The target was the probable cell division protein WhiA from Spiroplasma, possibly a single domain of it: MSFALNVKEEISKKSFDLASQKSFLSGFIKYNMNLKLNNNYFNFEVSSISNSIIRMVYGFLKNLYQTDIEVIIIQSNKLKKTKTFVLKIKKDAVKILTDLNIYNFETNQKNIAPNSDWSEREVRAYIAGIFIACGSVNSPETSNYHLEVQFLEEASALAFKRLLTKFYFSFRIIKRNDKYVCYIKKAILVSDFLKLIDAVNNVLEFENTRISRDITNSINRLNNIEISNQQKAIKAAEEQITMINYLIEHNFFNLLGHNTQKVALLRLENPDSSLQDLSNLLFEKENLEISKSGINHLFREIKTKYYNNLK

The starting design was a minibinder of 69 residues: MIYLNGKPVAVNKSSDDEDDFKFILFVFNKDGDLKQANLLHDLDTVKDLIEFLLDNDKDVYRIVVERIK

Predicted structure:
Amino acid sequence: MSFALNVKEEISKKSFDLASQKSFLSGFIKYNMNLKLNNNYFNFEVSSISNSIIRMVYGFLKNLYQTDIEVIIIQSNKLKKTKTFVLKIKKDAVKILTDLNIYNFETNQKNIAPNSDWSEREVRAYIAGIFIACGSVNSPETSNYHLEVQFLEEASALAFKRLLTKFYFSFRIIKRNDKYVCYIKKAILVSDFLKLIDAVNNVLEFENTRISRDITNSINRLNNIEISNQQKAIKAAEEQITMINYLIEHNFFNLLGHNTQKVALLRLENPDSSLQDLSNLLFEKENLEISKSGINHLFREIKTKYYNNLK
Amino acid sequence: MIYLNGKPVAVNKSSDDEDDFKFILFVFNKDGDLKQANLLHDLDTVKDLIEFLLDNDKDVYRIVVERIK
């Protein structure tokens, strides 16, 4: 199940007061419906692939209008064998669409403007209805944060953008495939939009996924630093071995101090050991307590002897 | 044409493909009035529709399903 569908189904399970049920239906039906004229009678249909969404819409329509609703299930012969739930309203279609301020039957035009008298709660429900009808949001598990609402008419997209400006959103509009798409791409704005429409559980999931991604990226940076330090240590050990072998080959080895000779032989026997490992080995094998810094000083004596005797 | 008690009835179809329907479902209120009729392709869809109607519409009193193929 997609993240977008999870958001929509979370909203479909929330309690709405009567005013919010009405504003929700105004947004959802306006952008979901098919309006039809059959034998001089208007009817309209609304639909969803989600059982819980269509049950909520059914319940709101019954609660507000006590209207007769015919239920149709359409099965598509597509790959996933999805079912679409359709609600058909006949007798009361004109009454309901007029009361919801969705359609003007005198002008035969859709009413695009939201009701100026709505409370903030009613406006939030209206926006939620629009999002459920024609919105989508990317999973936070992708690197491409994206939330959008698609409209057939440019006037609808402009009205939506203008409405959301009141809540401090800066939706952009692009024309794609003969549709007008309002979108936002910043993670903070996507999260705030989900809060606006009261999808609290999905906001928490969105933020938790983002935090986990940030932690993983930080761990990868720390691992790269560790690899670089290991490469430096390997190079230093190789240089030490080269210098020690030169001093042995040219009979300068016996001129080194006693402890320096011991650490040099341990390095030859343990080419991959750290300075701390060599310190531990000197204590274990020779009963010598020489610190990491002391070991480093003995290698400086080797280096100095090496360069002083090059030919 | 679909008839109920000698009268033609409007029927909702679950697909544009008219030759695949196997069931017809009739929905009645307590007064015996027909609320809707549906042509359906398979038993699974019949089950889903019955569940939806009985769960969500208290005015639904009787559902009759007839096999047509």

The site on the target combined a helical surface, including I54, R55, Y58 and K62, with a strand running from E70 to I74. K88 lay on another strand, and D68, Q75 and K83 in loops. The binder's first helix laid T45, L49, F52, L53 and N56 across this site, while Q36 and N38 on its second strand hydrogen-bonded to the backbone of target V71. A binder loop added contacts through N12 and S14.

All structures and outcomes here were computed, and none has been tested by experiment. Each step made one or more swaps in the parent sequence, meaning the best design up to that point, and was judged against it.

## Step 1: D42G

The verdict on D42G was unchanged predicted binding. D42, in a binder loop, had only grazed target Q75, and glycine made no lasting contact at all. There was apparently little to lose by removing this side chain. The parent sequence stayed as it was.

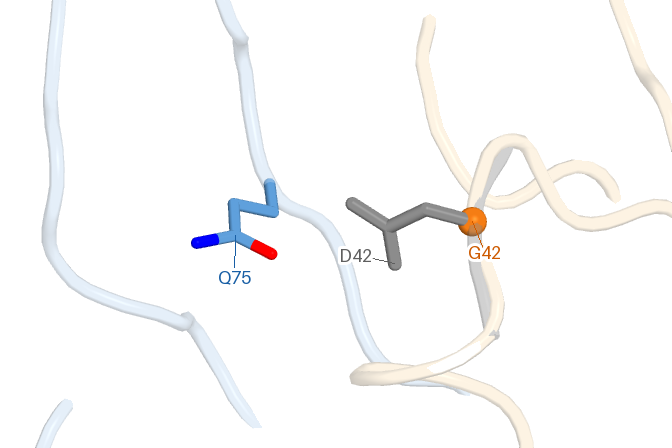
D42G beside target Q75, with the old side chain in gray, the new residue in orange and the target in blue. Here and below, any dashes link polar atoms that lie close in one sampled model; only those that persist from model to model count as bonds in the text.

## Step 2: N56M

In silico, the N56M variant's affinity improved over the parent sequence. On the binder's first helix, asparagine had rested against target Y58, whereas methionine reached both Y58 and R55. A flexible, nonpolar side chain suits an aromatic ring and the hydrocarbon stretch of an arginine, which probably explains the gain.

Binder D55 also settled against target R55, although binder K35 lost its salt bridge to target D68 and binder D57 stopped packing against Y58. N56M was carried forward.

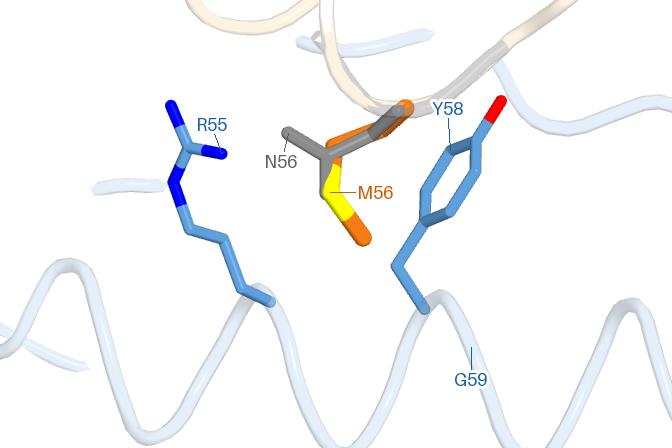
N56M with target R55, Y58 and G59.

## Step 3: E51K

The predicted consequence of E51K was preserved binding. E51, on the same helix, had made only glancing contact with target R55. Lysine put a positive charge near that arginine, but a mobile side chain at the rim of an interface can presumably ease such repulsion by turning toward water. The swap was not kept.

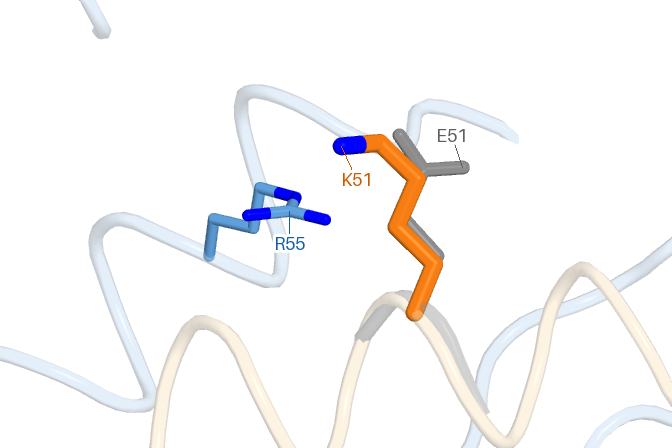
E51K with target R55.

## Step 4: Y61K

With Y61K, the modelled interaction was undisturbed. Neither tyrosine nor lysine at this position on the binder's third strand made a persistent contact with the target, so even a large change in chemistry had little to act on. The parent sequence retained Y61.

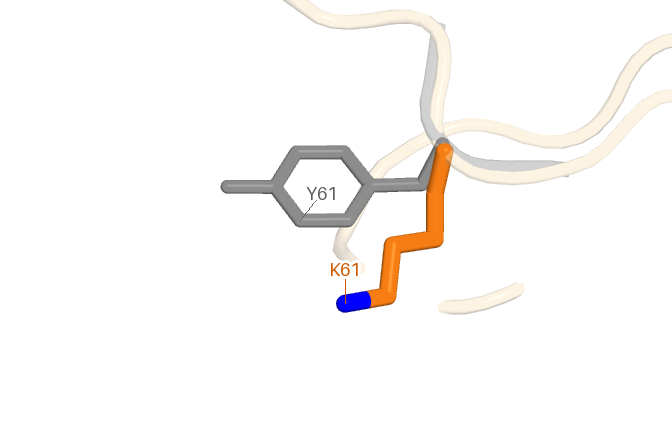
Y61K, with no target residue near enough to be drawn.

## Step 5: T45R

Judged against the parent sequence, the T45R variant's predicted hold on the target was far looser. Threonine, on the first helix, had packed against target I73 and hydrogen-bonded to Q75. Arginine lay against I73, Q75 and K83, and binder D48 gained packing on K83 too.

However, the hydrogen bond was gone, and a positive charge now sat beside target K83. Repulsion, perhaps with crowding, seems to have outweighed the added contact. The swap was discarded.

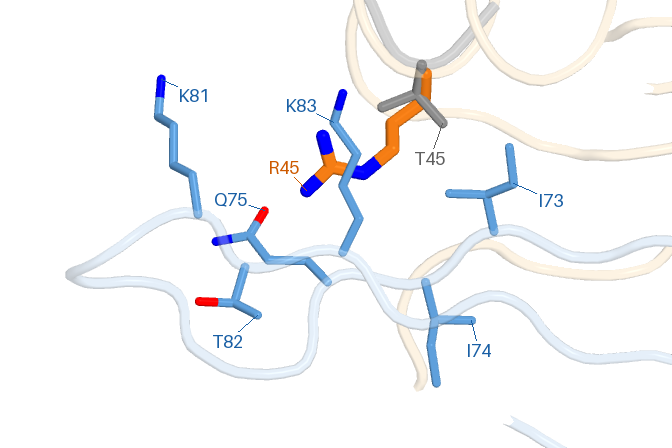
T45R among target residues including I73, Q75 and K83.

## Step 6: D42N

D42N made no real difference to predicted complex formation. Asparagine turned the loop's faint contact with target Q75 into a hydrogen bond. Such a bond may earn little when water can satisfy both partners equally well, which also fits the tolerance of glycine here. The parent sequence kept D42.

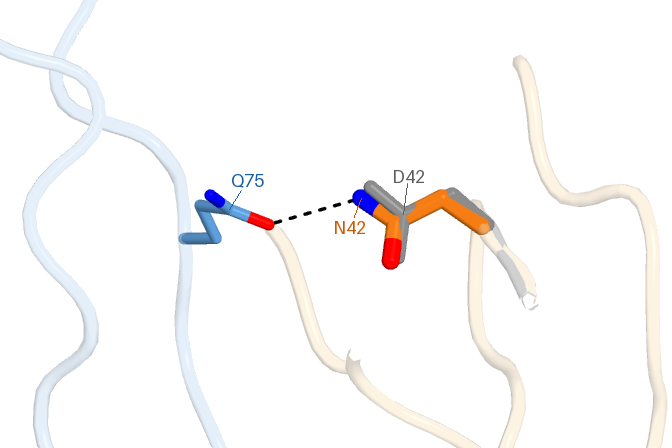
D42N with target Q75.

## Step 7: E18K+D55S

For E18K+D55S, the computed verdict was unchanged binding. Binder loop position 18 had no stable target contact before or after. On the first helix, D55 had packed against target R55 and formed a salt bridge with it, while serine offered a hydrogen bond instead.

Salt bridges also appeared from binder E51 to target R55 and from binder K35 to target D68, possibly making up for the lost one. Neither swap was retained.

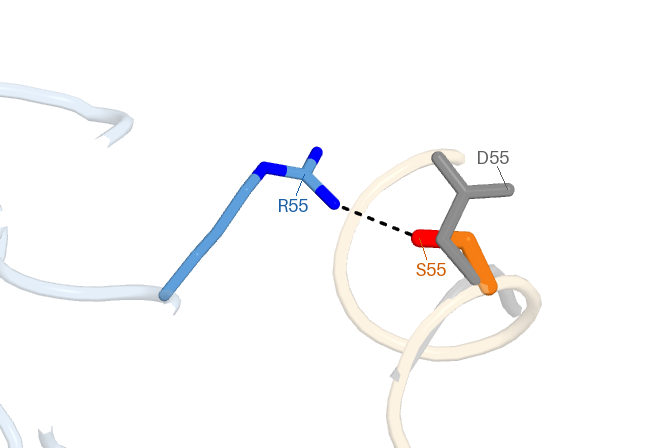
D55S with target R55.

## Step 8: L49E+D55L

The computed affinity of L49E+D55L declined steeply relative to the parent sequence. Both swaps lay on the first helix. L49 had covered target V71 and I73; glutamate left V71, lay against I72 and I73, and hydrogen-bonded to the I73 backbone. Leucine at binder position 55 gave up the salt bridge and hardly reached target R55.

Placing a charge on a nonpolar patch is costly and was a likely cause, but neither swap was tested alone. Both were dropped.

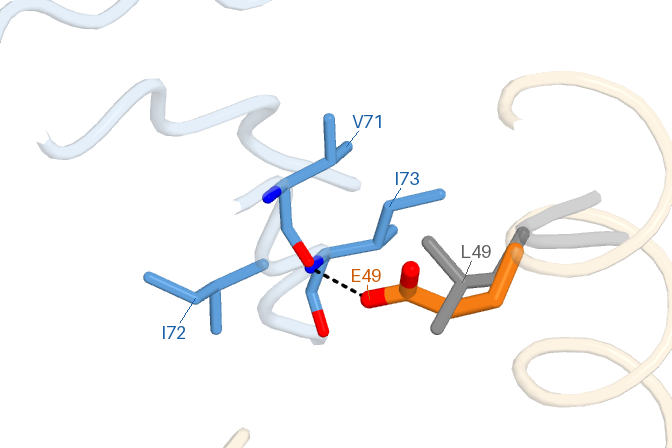
L49E with target V71, I72 and I73.

## Step 9: N38F

The predicted consequence of N38F was greatly weakened binding. Asparagine on the binder's second strand had hydrogen-bonded to the backbone of target V71. Phenylalanine could lean on V71 but had no polar group to replace that bond.

Binder N12 also lost its hydrogen bonds to target E70 and K88, and binder Q36 its packing on E70, suggesting that the ring disturbed the fit along the strand. New contacts from binder D42 to target Q75 and binder T45 to target K83 did not compensate, and N38 stayed.

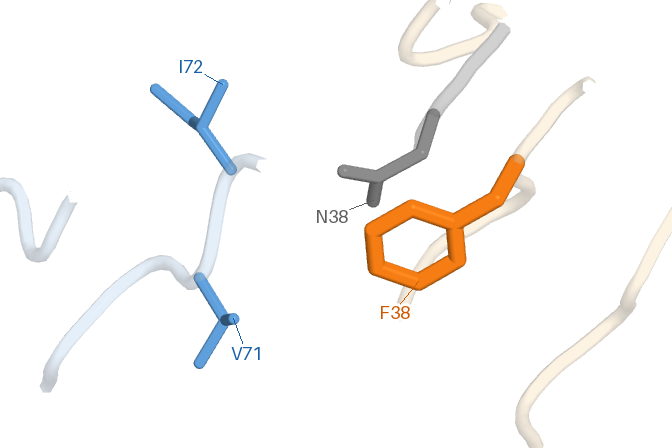
N38F with target V71 and I72.

## Step 10: T45Q+F52D

T45Q+F52D severely undermined the modelled interaction. On the first helix, F52 had spanned the helical and strand parts of the site, touching target I54, R55, Y58 and V71. Aspartate traded that packing for a hydrogen bond to target N51 and a salt bridge to R55. Binder Q45 kept the hydrogen bond to target Q75 but lost contact with I73.

Both swaps thus removed nonpolar contact, probably the main cost, though their shares could not be separated. Extra packing by binder M56 on target V71 and binder D57 on target Y58 did not rescue the pair, which was discarded.

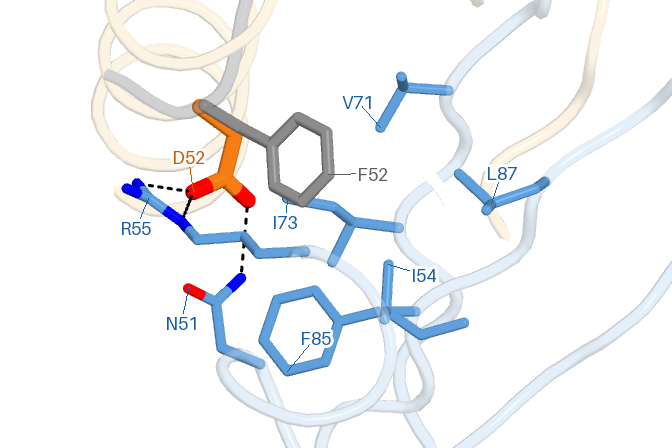
F52D among target residues including N51, I54, R55 and V71.

## Step 11: N12W

Compared with the parent sequence, N12W was predicted to hold the target much more loosely. From its binder loop, N12 had hydrogen-bonded to target E70 and K88 while resting on I72. Tryptophan kept a bond to E70 and spread over E70, I72, K88 and K90, but lost the bond to K88.

An asparagine side chain can both donate and accept hydrogen bonds, so it plausibly suited this acid and base pair better than a bulky donor did. The swap was rejected.

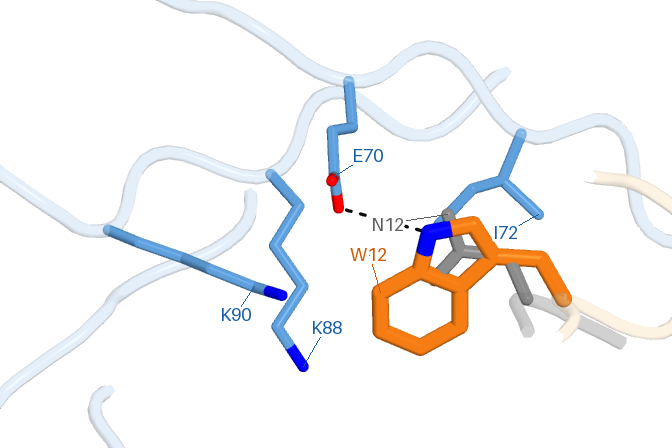
N12W with target E70, I72, K88 and K90.

## Step 12: K13Y

K13Y brought no appreciable difference in computed complex formation. Lysine and tyrosine alike only brushed target I72 and I74. Although next to N12 in the binder loop, this side chain seemed to contribute little, and the parent sequence was left alone.

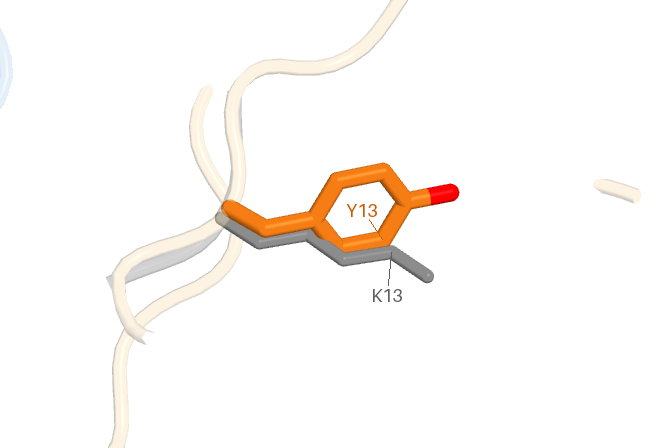
K13Y, with no target residue close enough to appear.

## Step 13: N12Y

The verdict on N12Y was sharply reduced predicted binding. Tyrosine hydrogen-bonded to target E70 and K90 and lay against E70, I72 and K88. The loop asparagine's bond to K88 was again missing, and binder N38 lost its bond to the target V71 backbone.

Taken with N12W, this suggested that a large ring could not stand in for the compact amide's hydrogen-bonding geometry. N12 remained.

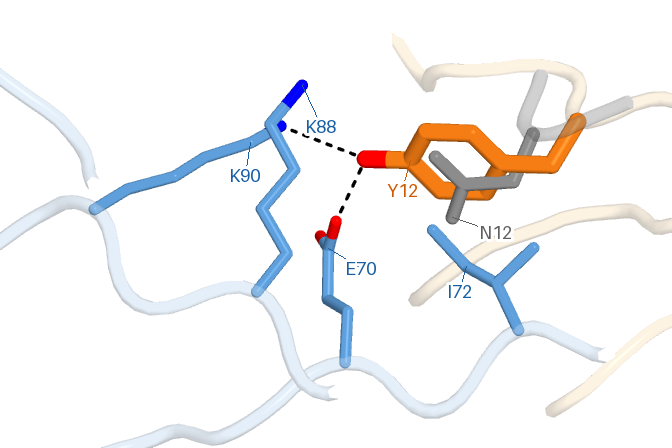
N12Y with target E70, I72, K88 and K90.

## Step 14: T45I+L54F

In silico, the affinity of T45I+L54F improved over the parent sequence. Both positions lay on the first helix. Isoleucine gave up threonine's hydrogen bond to target Q75 but extended its packing from I73 to Q75 and K83. Arginine had reached the same residues, but isoleucine did so compactly and without a charge. Binder position 54 had no lasting target contact as either leucine or phenylalanine.

Elsewhere, binder K35 regained its salt bridge to target D68, and binder D57 its packing on target Y58. Less favorably, binder D59 came near the like-charged D68, and binder D55 lost packing on target R55. The contacts made T45I the likelier contributor, but no variant isolated it. Both swaps joined N56M in the parent sequence.

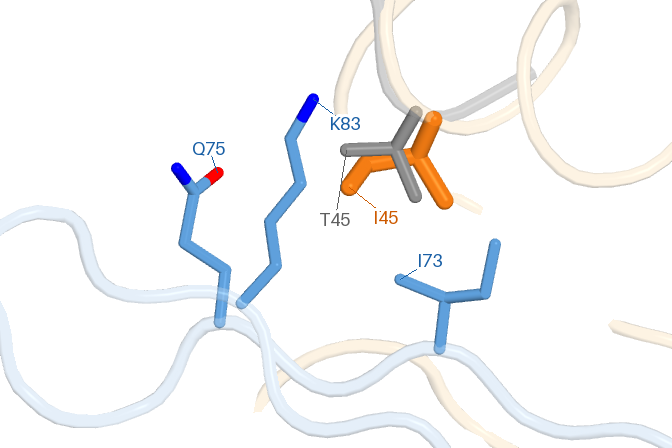
T45I with target I73, Q75 and K83.

## Step 15: A10E+D17N

The computed consequence of A10E+D17N was preserved binding. Neither binder loop position had steadily engaged the target, and N17 still did not. E10 formed salt bridges with target K88 and K90, but such pairs may barely repay the cost of shedding water. Neither swap was carried forward.

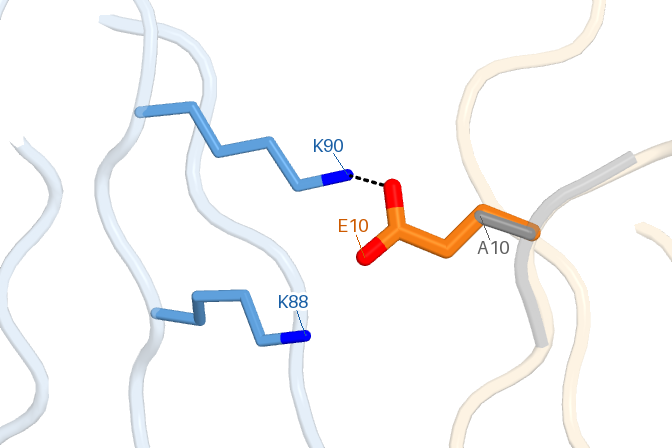
A10E with target K88 and K90.

## Step 16: E51K

Repeated in the newer parent sequence, E51K left the predicted interaction undisturbed. Lysine on the first helix again replaced a marginal contact with target R55 by a nearby like charge, while binder D55 regained packing on that arginine. Any effects were apparently small or offsetting, and the swap was not kept.

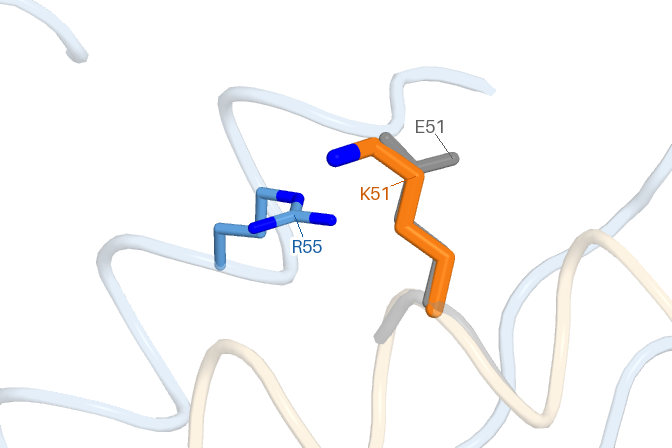
E51K beside target R55.

## The resulting design

The best design carried T45I+L54F+N56M, and its sequence was: MIYLNGKPVAVNKSSDDEDDFKFILFVFNKDGDLKQANLLHDLDIVKDLIEFLFDMDKDVYRIVVERIK

It was predicted to bind far better than the starting design, and its interface was modelled with confidence.

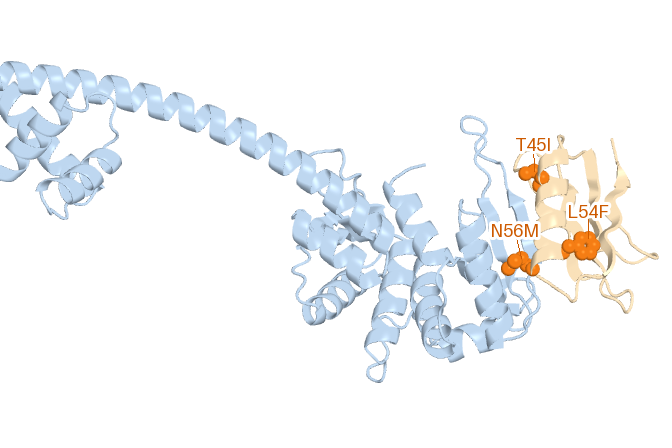
The whole final complex, with the target in pale blue, the binder in pale orange and side chains that differ from the start as orange spheres.

The predictions favored a nonpolar face on the binder's first helix: I45 against target I73, Q75 and K83, L49 and L53 over target V71, F52 between the target's helix and strand, and M56 against target R55 and Y58. Of these choices, only methionine was shown to help by a swap made alone. Along the target strand, the predictions favored small amides, with binder N12 bonding to target E70 and K88, and binder N38 to the V71 backbone. Around these, binder D44, D48, D55 and D57 paired with the target's positive charges.

The changes to avoid, by the same predictions, were aromatic rings at binder positions 12 and 38, arginine at 45 and, on the evidence of paired swaps, acids at 49 and 52. Extra polar contacts at the rim brought no clear gain. The favored binder extended its nonpolar packing while keeping its hydrogen bonds to the target's strands intact.